Biochemist: The target is a DUF3077 domain-containing protein from Pseudomonas: MTDQPELKTIGLTPAIYCADQPLFHVTRGVPLGDALAMASDFLFLAKKLNEDAAYATDTDRHSWAAHYLTAMSKAVVDDAVKVLTRDRKVAPMSKQAAEVEE

The starting antibody Fv, numbered sequentially along its heavy (H:) and light (L:) chains, is: VH: DVQLQESGPGLVKPSQSLSLTCSVTGYSITSGGNWSWIRQFPGNKLEWMGYINKEGGIEFNPSLKSRFSITRDTSKNQFFLKLNSVTTEDTATYYCTRIDETDHGADFWGQGTSVTVSS VL: DIQLTQTTSSLSASLGDRVTISCRASQDLDNFVNWYQQKPDGTVKLLIYYATNLESGVPSRFTASGSGRDYSLAISNLEQEDIATYFCQQGYQLPFTFGGGTKLEIK

Structural biologist: All structures and binding outcomes here are computational estimates, and none has been measured.

Biochemist: What does H:Y27S+H:S28R+H:G57L do?

Structural biologist: Predicted binding is reduced. In CDR-H1, H:S27 gives up the tyrosine's packing on target A98, and H:R28 finds no steady partner. In CDR-H2, H:L57 adds packing on P14 and Y17, but the binder shifts and loses two hydrogen bonds to Y17. The starting design remains the running best.

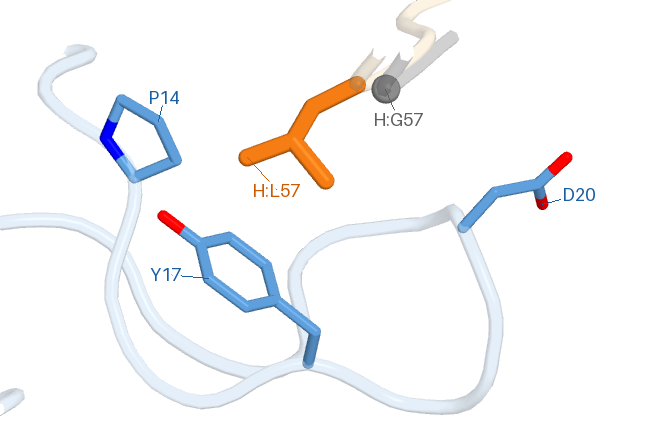
H:G57L is shown near P14, Y17 and D20, with the old residue gray, the new one orange and the target blue. Dashes in these pictures mark polar contacts in a single prediction; the discussion ignores those that don't recur across predictions.

Biochemist: And H:E59T+L:F32Q+L:Y50D?

Structural biologist: That is predicted to weaken binding greatly, leaving no reliable placement. Originally, H:E59 hydrogen-bonds to target H25, L:F32 rests on I10 and R28, and L:Y50 lies against R86. Losing both aromatic surfaces may contribute.

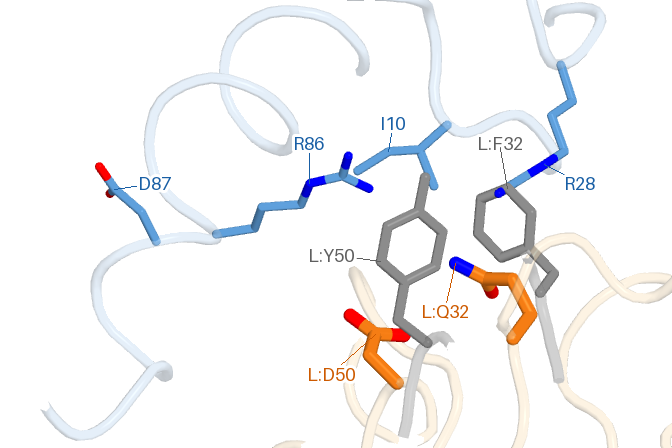
L:F32Q and L:Y50D are shown with target I10, R28 and R86.

Biochemist: How does L:Y50R+L:Y92F fare?

Structural biologist: It is predicted to be neutral. L:R50 still lies against R86, but trades a hydrogen bond for nearby like charges. In CDR-L3, L:F92 keeps the backbone hydrogen bond and packing with R28, suggesting the hydroxyl is dispensable. Neither mutation is kept.

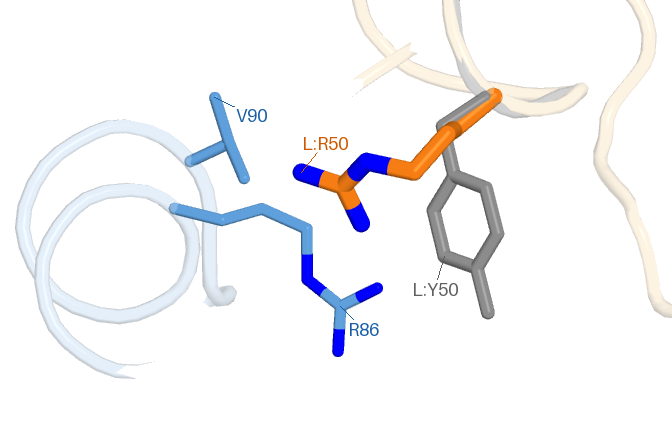
L:Y50R is shown with target R86 and V90, the old binder overlaid on the new pose.

Biochemist: What about H:S28K+H:I58S?

Structural biologist: Predicted binding is essentially unchanged, so the running best stays. H:K28 makes no lasting contact. Although the binder shifts, H:S58 keeps the backbone pairing with target D20 and replaces isoleucine's packing with a hydrogen bond, apparently an even trade.

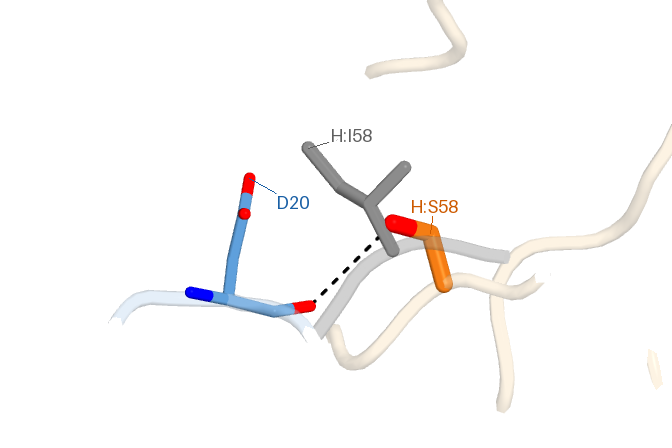
H:I58S is shown beside target D20.

Biochemist: What follows from H:E55K+H:E59Q+L:Q93E?

Structural biologist: Predicted binding is sharply reduced, and the complex is too uncertain to interpret. The mutations remove two CDR-H2 acids that hydrogen-bond to target Y17 and H25, and add an acid near hydrophobic L12. Any of these could be costly.

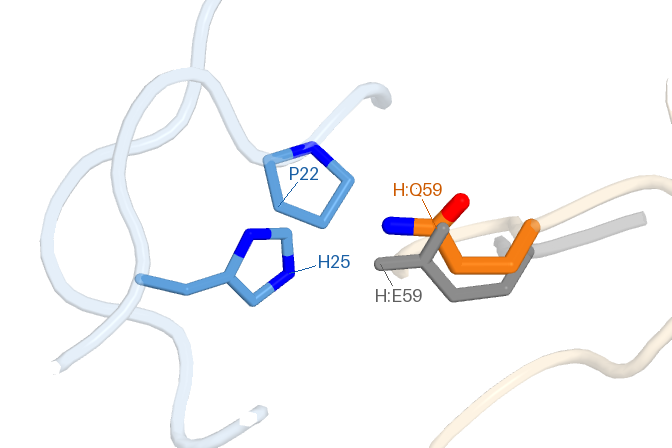
H:E59Q is shown with target P22 and H25.

Biochemist: And H:G57R+H:D100E+H:H104I?

Structural biologist: The set is predicted to be strongly deleterious, again without a dependable pose. It enlarges a glycine near Y17 and alters two CDR-H3 contacts: H:D100's salt bridge to K95 and H:H104's packing on L12. Their effects cannot be separated.

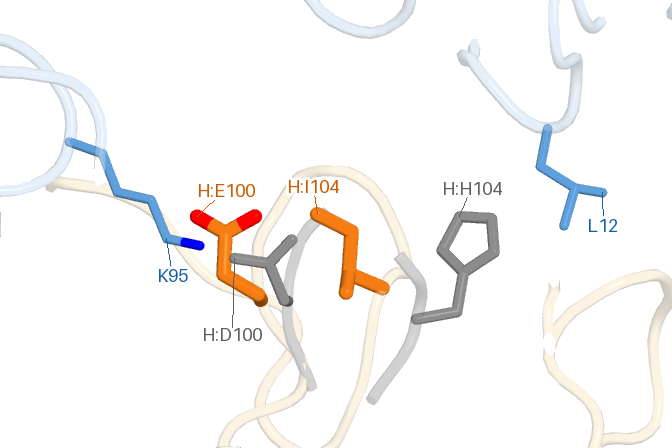
H:H104I and H:D100E are shown with target L12 and K95, the variant overlaid on the earlier pose.

Biochemist: What does H:T102S+L:F32W give?

Structural biologist: It is predicted to strengthen binding and becomes the running best. H:S102 retains threonine's packing on K82 and R86 and adds a hydrogen bond to K82's backbone. In CDR-L1, L:W32 spans I10 and R86 instead of I10 and R28. The binder shifts, H:E101 gains a salt bridge to K82, and L:Y50 loses its hydrogen bond to R86. A smaller loop residue and a broader ring may together fit this helix better.

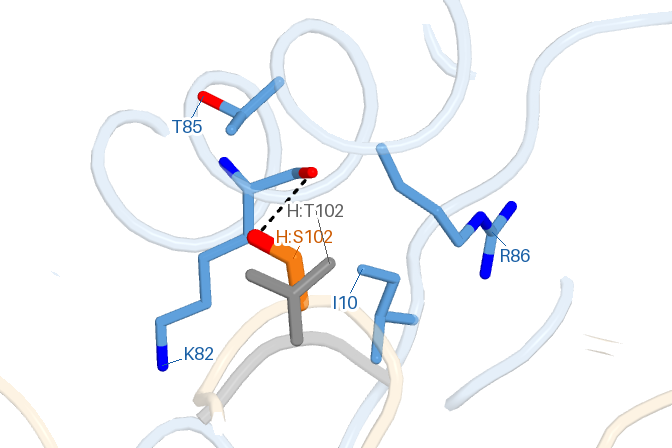
H:T102S is shown with target K82, T85 and R86.

Biochemist: From there, what about H:I58N+L:E55Y?

Structural biologist: The predicted effect is neutral, and neither is retained. Like serine earlier, H:N58 preserves the backbone pairing with D20 and swaps packing for a hydrogen bond. Position L:55, in CDR-L2, has no consistent target contact with either residue.

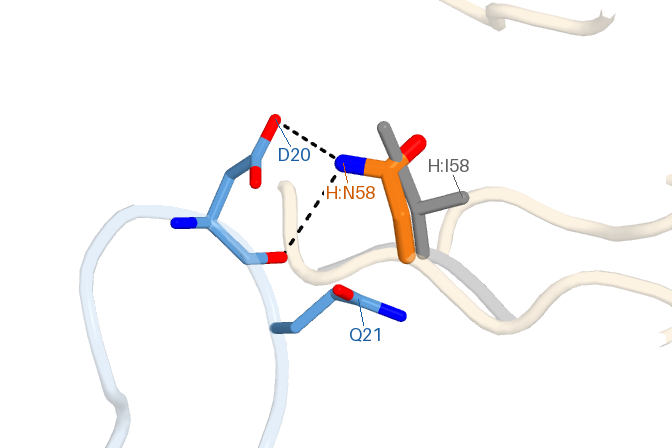
H:I58N is shown with target D20 and Q21.

Biochemist: And H:E55M+L:Y92W?

Structural biologist: This step is predicted to impair binding severely. H:M55 loses glutamate's hydrogen bond and only grazes Y17, while L:W92 keeps both interactions with R28. The binder shifts and H:E101's salt bridge to K82 disappears, so some of the cost may be indirect.

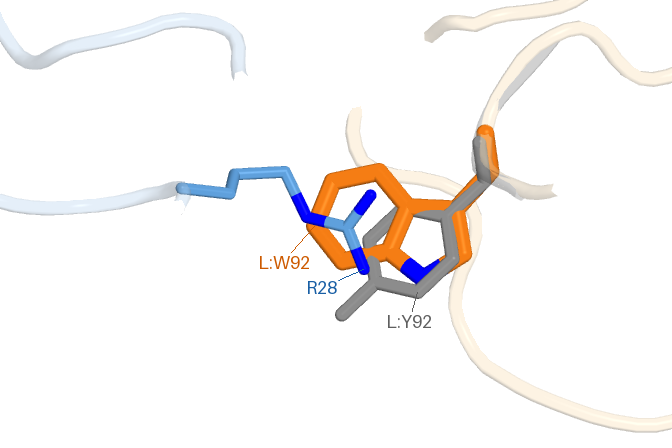
L:Y92W is shown beside target R28.

Biochemist: How does H:I58P+H:H104R+L:Y49F turn out?

Structural biologist: Predicted binding is improved, making this the running best. Where histidine only packed on L12, H:R104 lies against I10 and L12 and hydrogen-bonds to the backbone of I10 and G11. Arginine's reach and multiple donors plausibly suit this loop, despite the positive R28 nearby. H:P58 leaves D20 for Y17, and framework L:F49 keeps tyrosine's packing on K89. As the pose shifts, H:S102 gains a hydrogen bond to K89, while H:N53 and H:E55 lose theirs to Y17. No mutation can be credited alone.

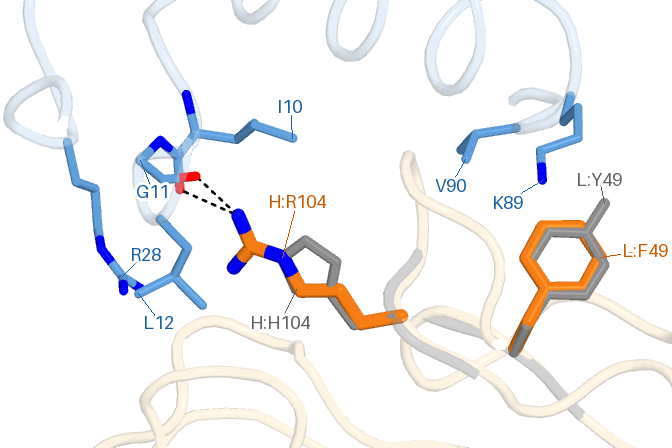
H:H104R and L:Y49F are shown with target I10, G11, L12, R28 and K89, the old binder overlaid on the new pose.

Biochemist: What happens with H:G57W+L:N53Q+L:Y92V on that design?

Structural biologist: Predicted binding is greatly reduced. H:W57 adds packing on Y17, and L:Q53 keeps the contact with V90. However, L:V92 loses the backbone hydrogen bond to R28, and H:S102 loses its bond to K89. These losses may outweigh a new salt bridge between L:D30 and R28.

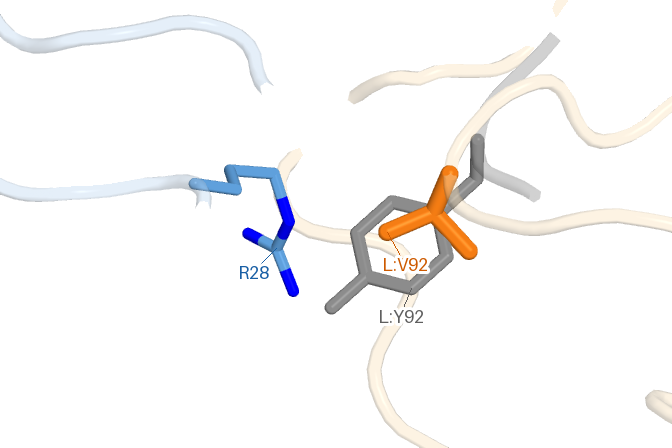
L:Y92V is shown beside target R28.

Biochemist: And H:F60M+H:R104Y+L:Y92I?

Structural biologist: Together they are predicted to weaken binding. H:M60 makes fuller contact with D20, and L:I92 preserves both R28 interactions. H:Y104 keeps the packing and the bond to G11 but lacks arginine's bond to I10. That may matter, as may H:S102's lost packing on K82 and T85.

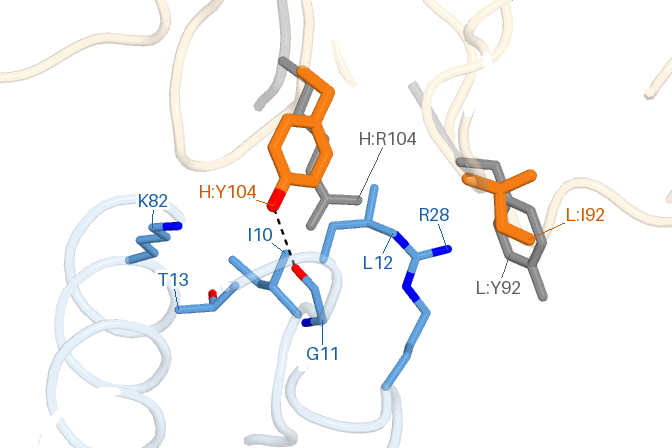
H:R104Y and L:Y92I are shown with target I10, G11, L12 and R28.

Biochemist: What about L:Y92I+L:F96Y?

Structural biologist: The pair is predicted to be highly deleterious, with no trustworthy arrangement. L:F96 packs on target L12 in the running best, and an added hydroxyl may suit that hydrophobic contact poorly. L:I92 allowed a defined pose in the previous step, which casts suspicion on L:Y96 without isolating it.

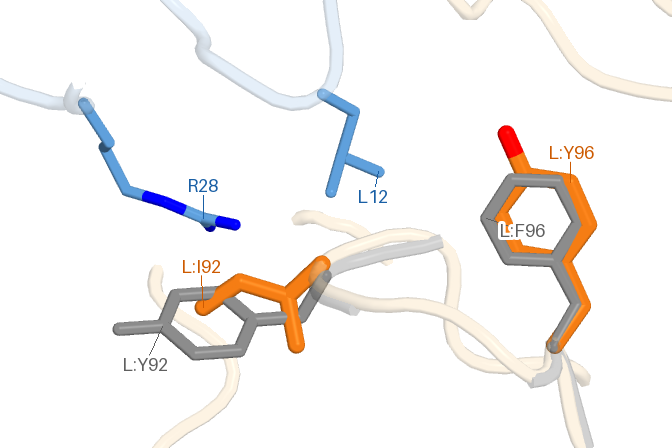
L:Y92I and L:F96Y are shown with target L12 and R28, the variant overlaid on the earlier pose.

Biochemist: What does H:E59W+H:D103V+L:Y92D do?

Structural biologist: It is predicted to impair binding heavily. H:W59 trades the H25 hydrogen bond for packing on P22. H:V103 touches R88 but forfeits aspartate's salt bridge to K89. L:D92 forms a salt bridge with R28 in place of packing and the backbone bond. The binder shifts, also breaking the bridges from H:D100 to K89 and H:E55 to K74, which one new ion pair seemingly cannot offset.

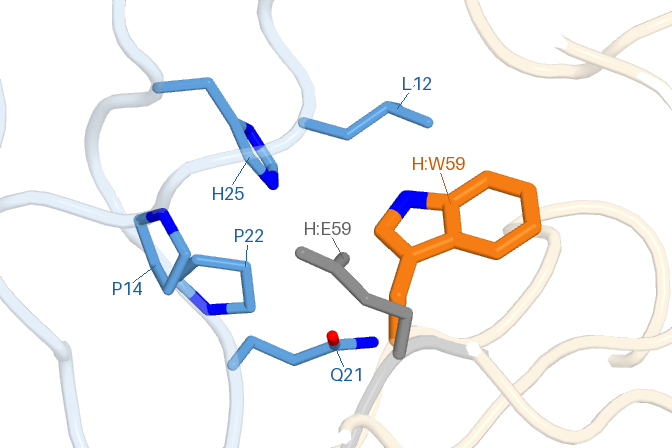
H:E59W is shown with target Q21, P22 and H25.

Biochemist: And H:P58L+H:E59M+L:Y92E?

Structural biologist: Predicted binding is much reduced, and no credible pose emerges. The proline on Y17, the acid bonded to H25 and the ring on R28 are all replaced, leaving the cause unresolved.

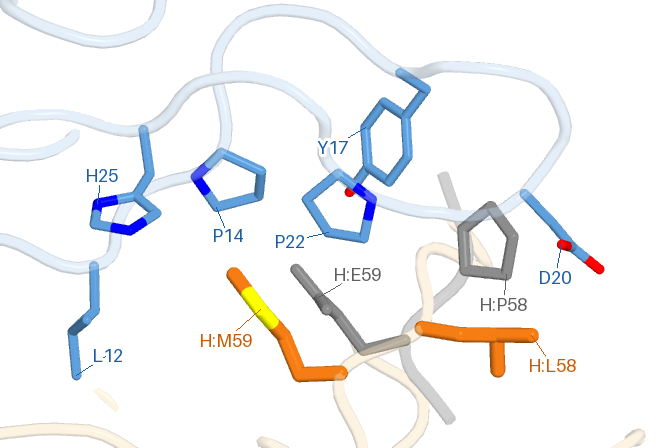
H:E59M and H:P58L are shown with target Y17, P22 and H25, among others.

Biochemist: Which design is best overall?

Structural biologist: The one carrying H:I58P+H:T102S+H:H104R+L:F32W+L:Y49F. Its predicted binding is greatly improved over the start, with moderate confidence in the interface: VH: DVQLQESGPGLVKPSQSLSLTCSVTGYSITSGGNWSWIRQFPGNKLEWMGYINKEGGPEFNPSLKSRFSITRDTSKNQFFLKLNSVTTEDTATYYCTRIDESDRGADFWGQGTSVTVSS VL: DIQLTQTTSSLSASLGDRVTISCRASQDLDNWVNWYQQKPDGTVKLLIFYATNLESGVPSRFTASGSGRDYSLAISNLEQEDIATYFCQQGYQLPFTFGGGTKLEIK

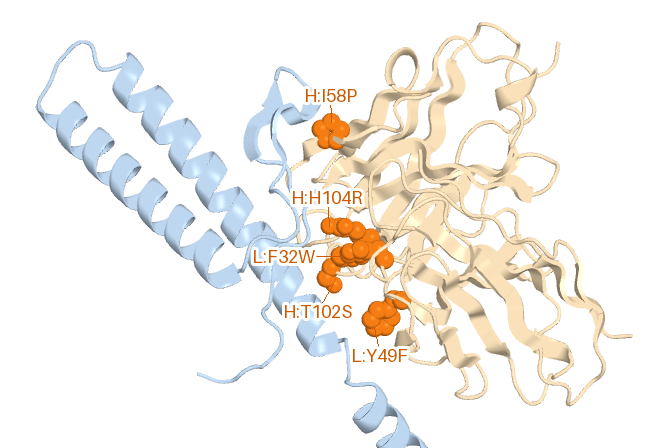
The final complex has the target in pale blue, the binder in pale orange and the mutated side chains as orange spheres.

Biochemist: What does this target want from a binder?

Structural biologist: At the target's I10–L12 loop, the predictions favor a long hydrogen-bond donor, H:R104, with hydrophobic cover from L:W32, L:L94 and L:F96. Along the K82–K89 helix, they favor small, polar H:S102, acids at H:100 and H:103 to pair with K89, and packing from L:W32, L:F49 and L:Y50. Target R28 appears best served by tyrosine or phenylalanine at L:92.

They also favor keeping H:E55 near K74 and H:E59 on H25. Position H:58 is more permissive, with proline on Y17 in the best design. Replacing either glutamate, enlarging H:G57, or putting an aliphatic or acidic residue at L:92 always accompanies weaker predicted binding. These changes look worth avoiding, though each appears only alongside other mutations.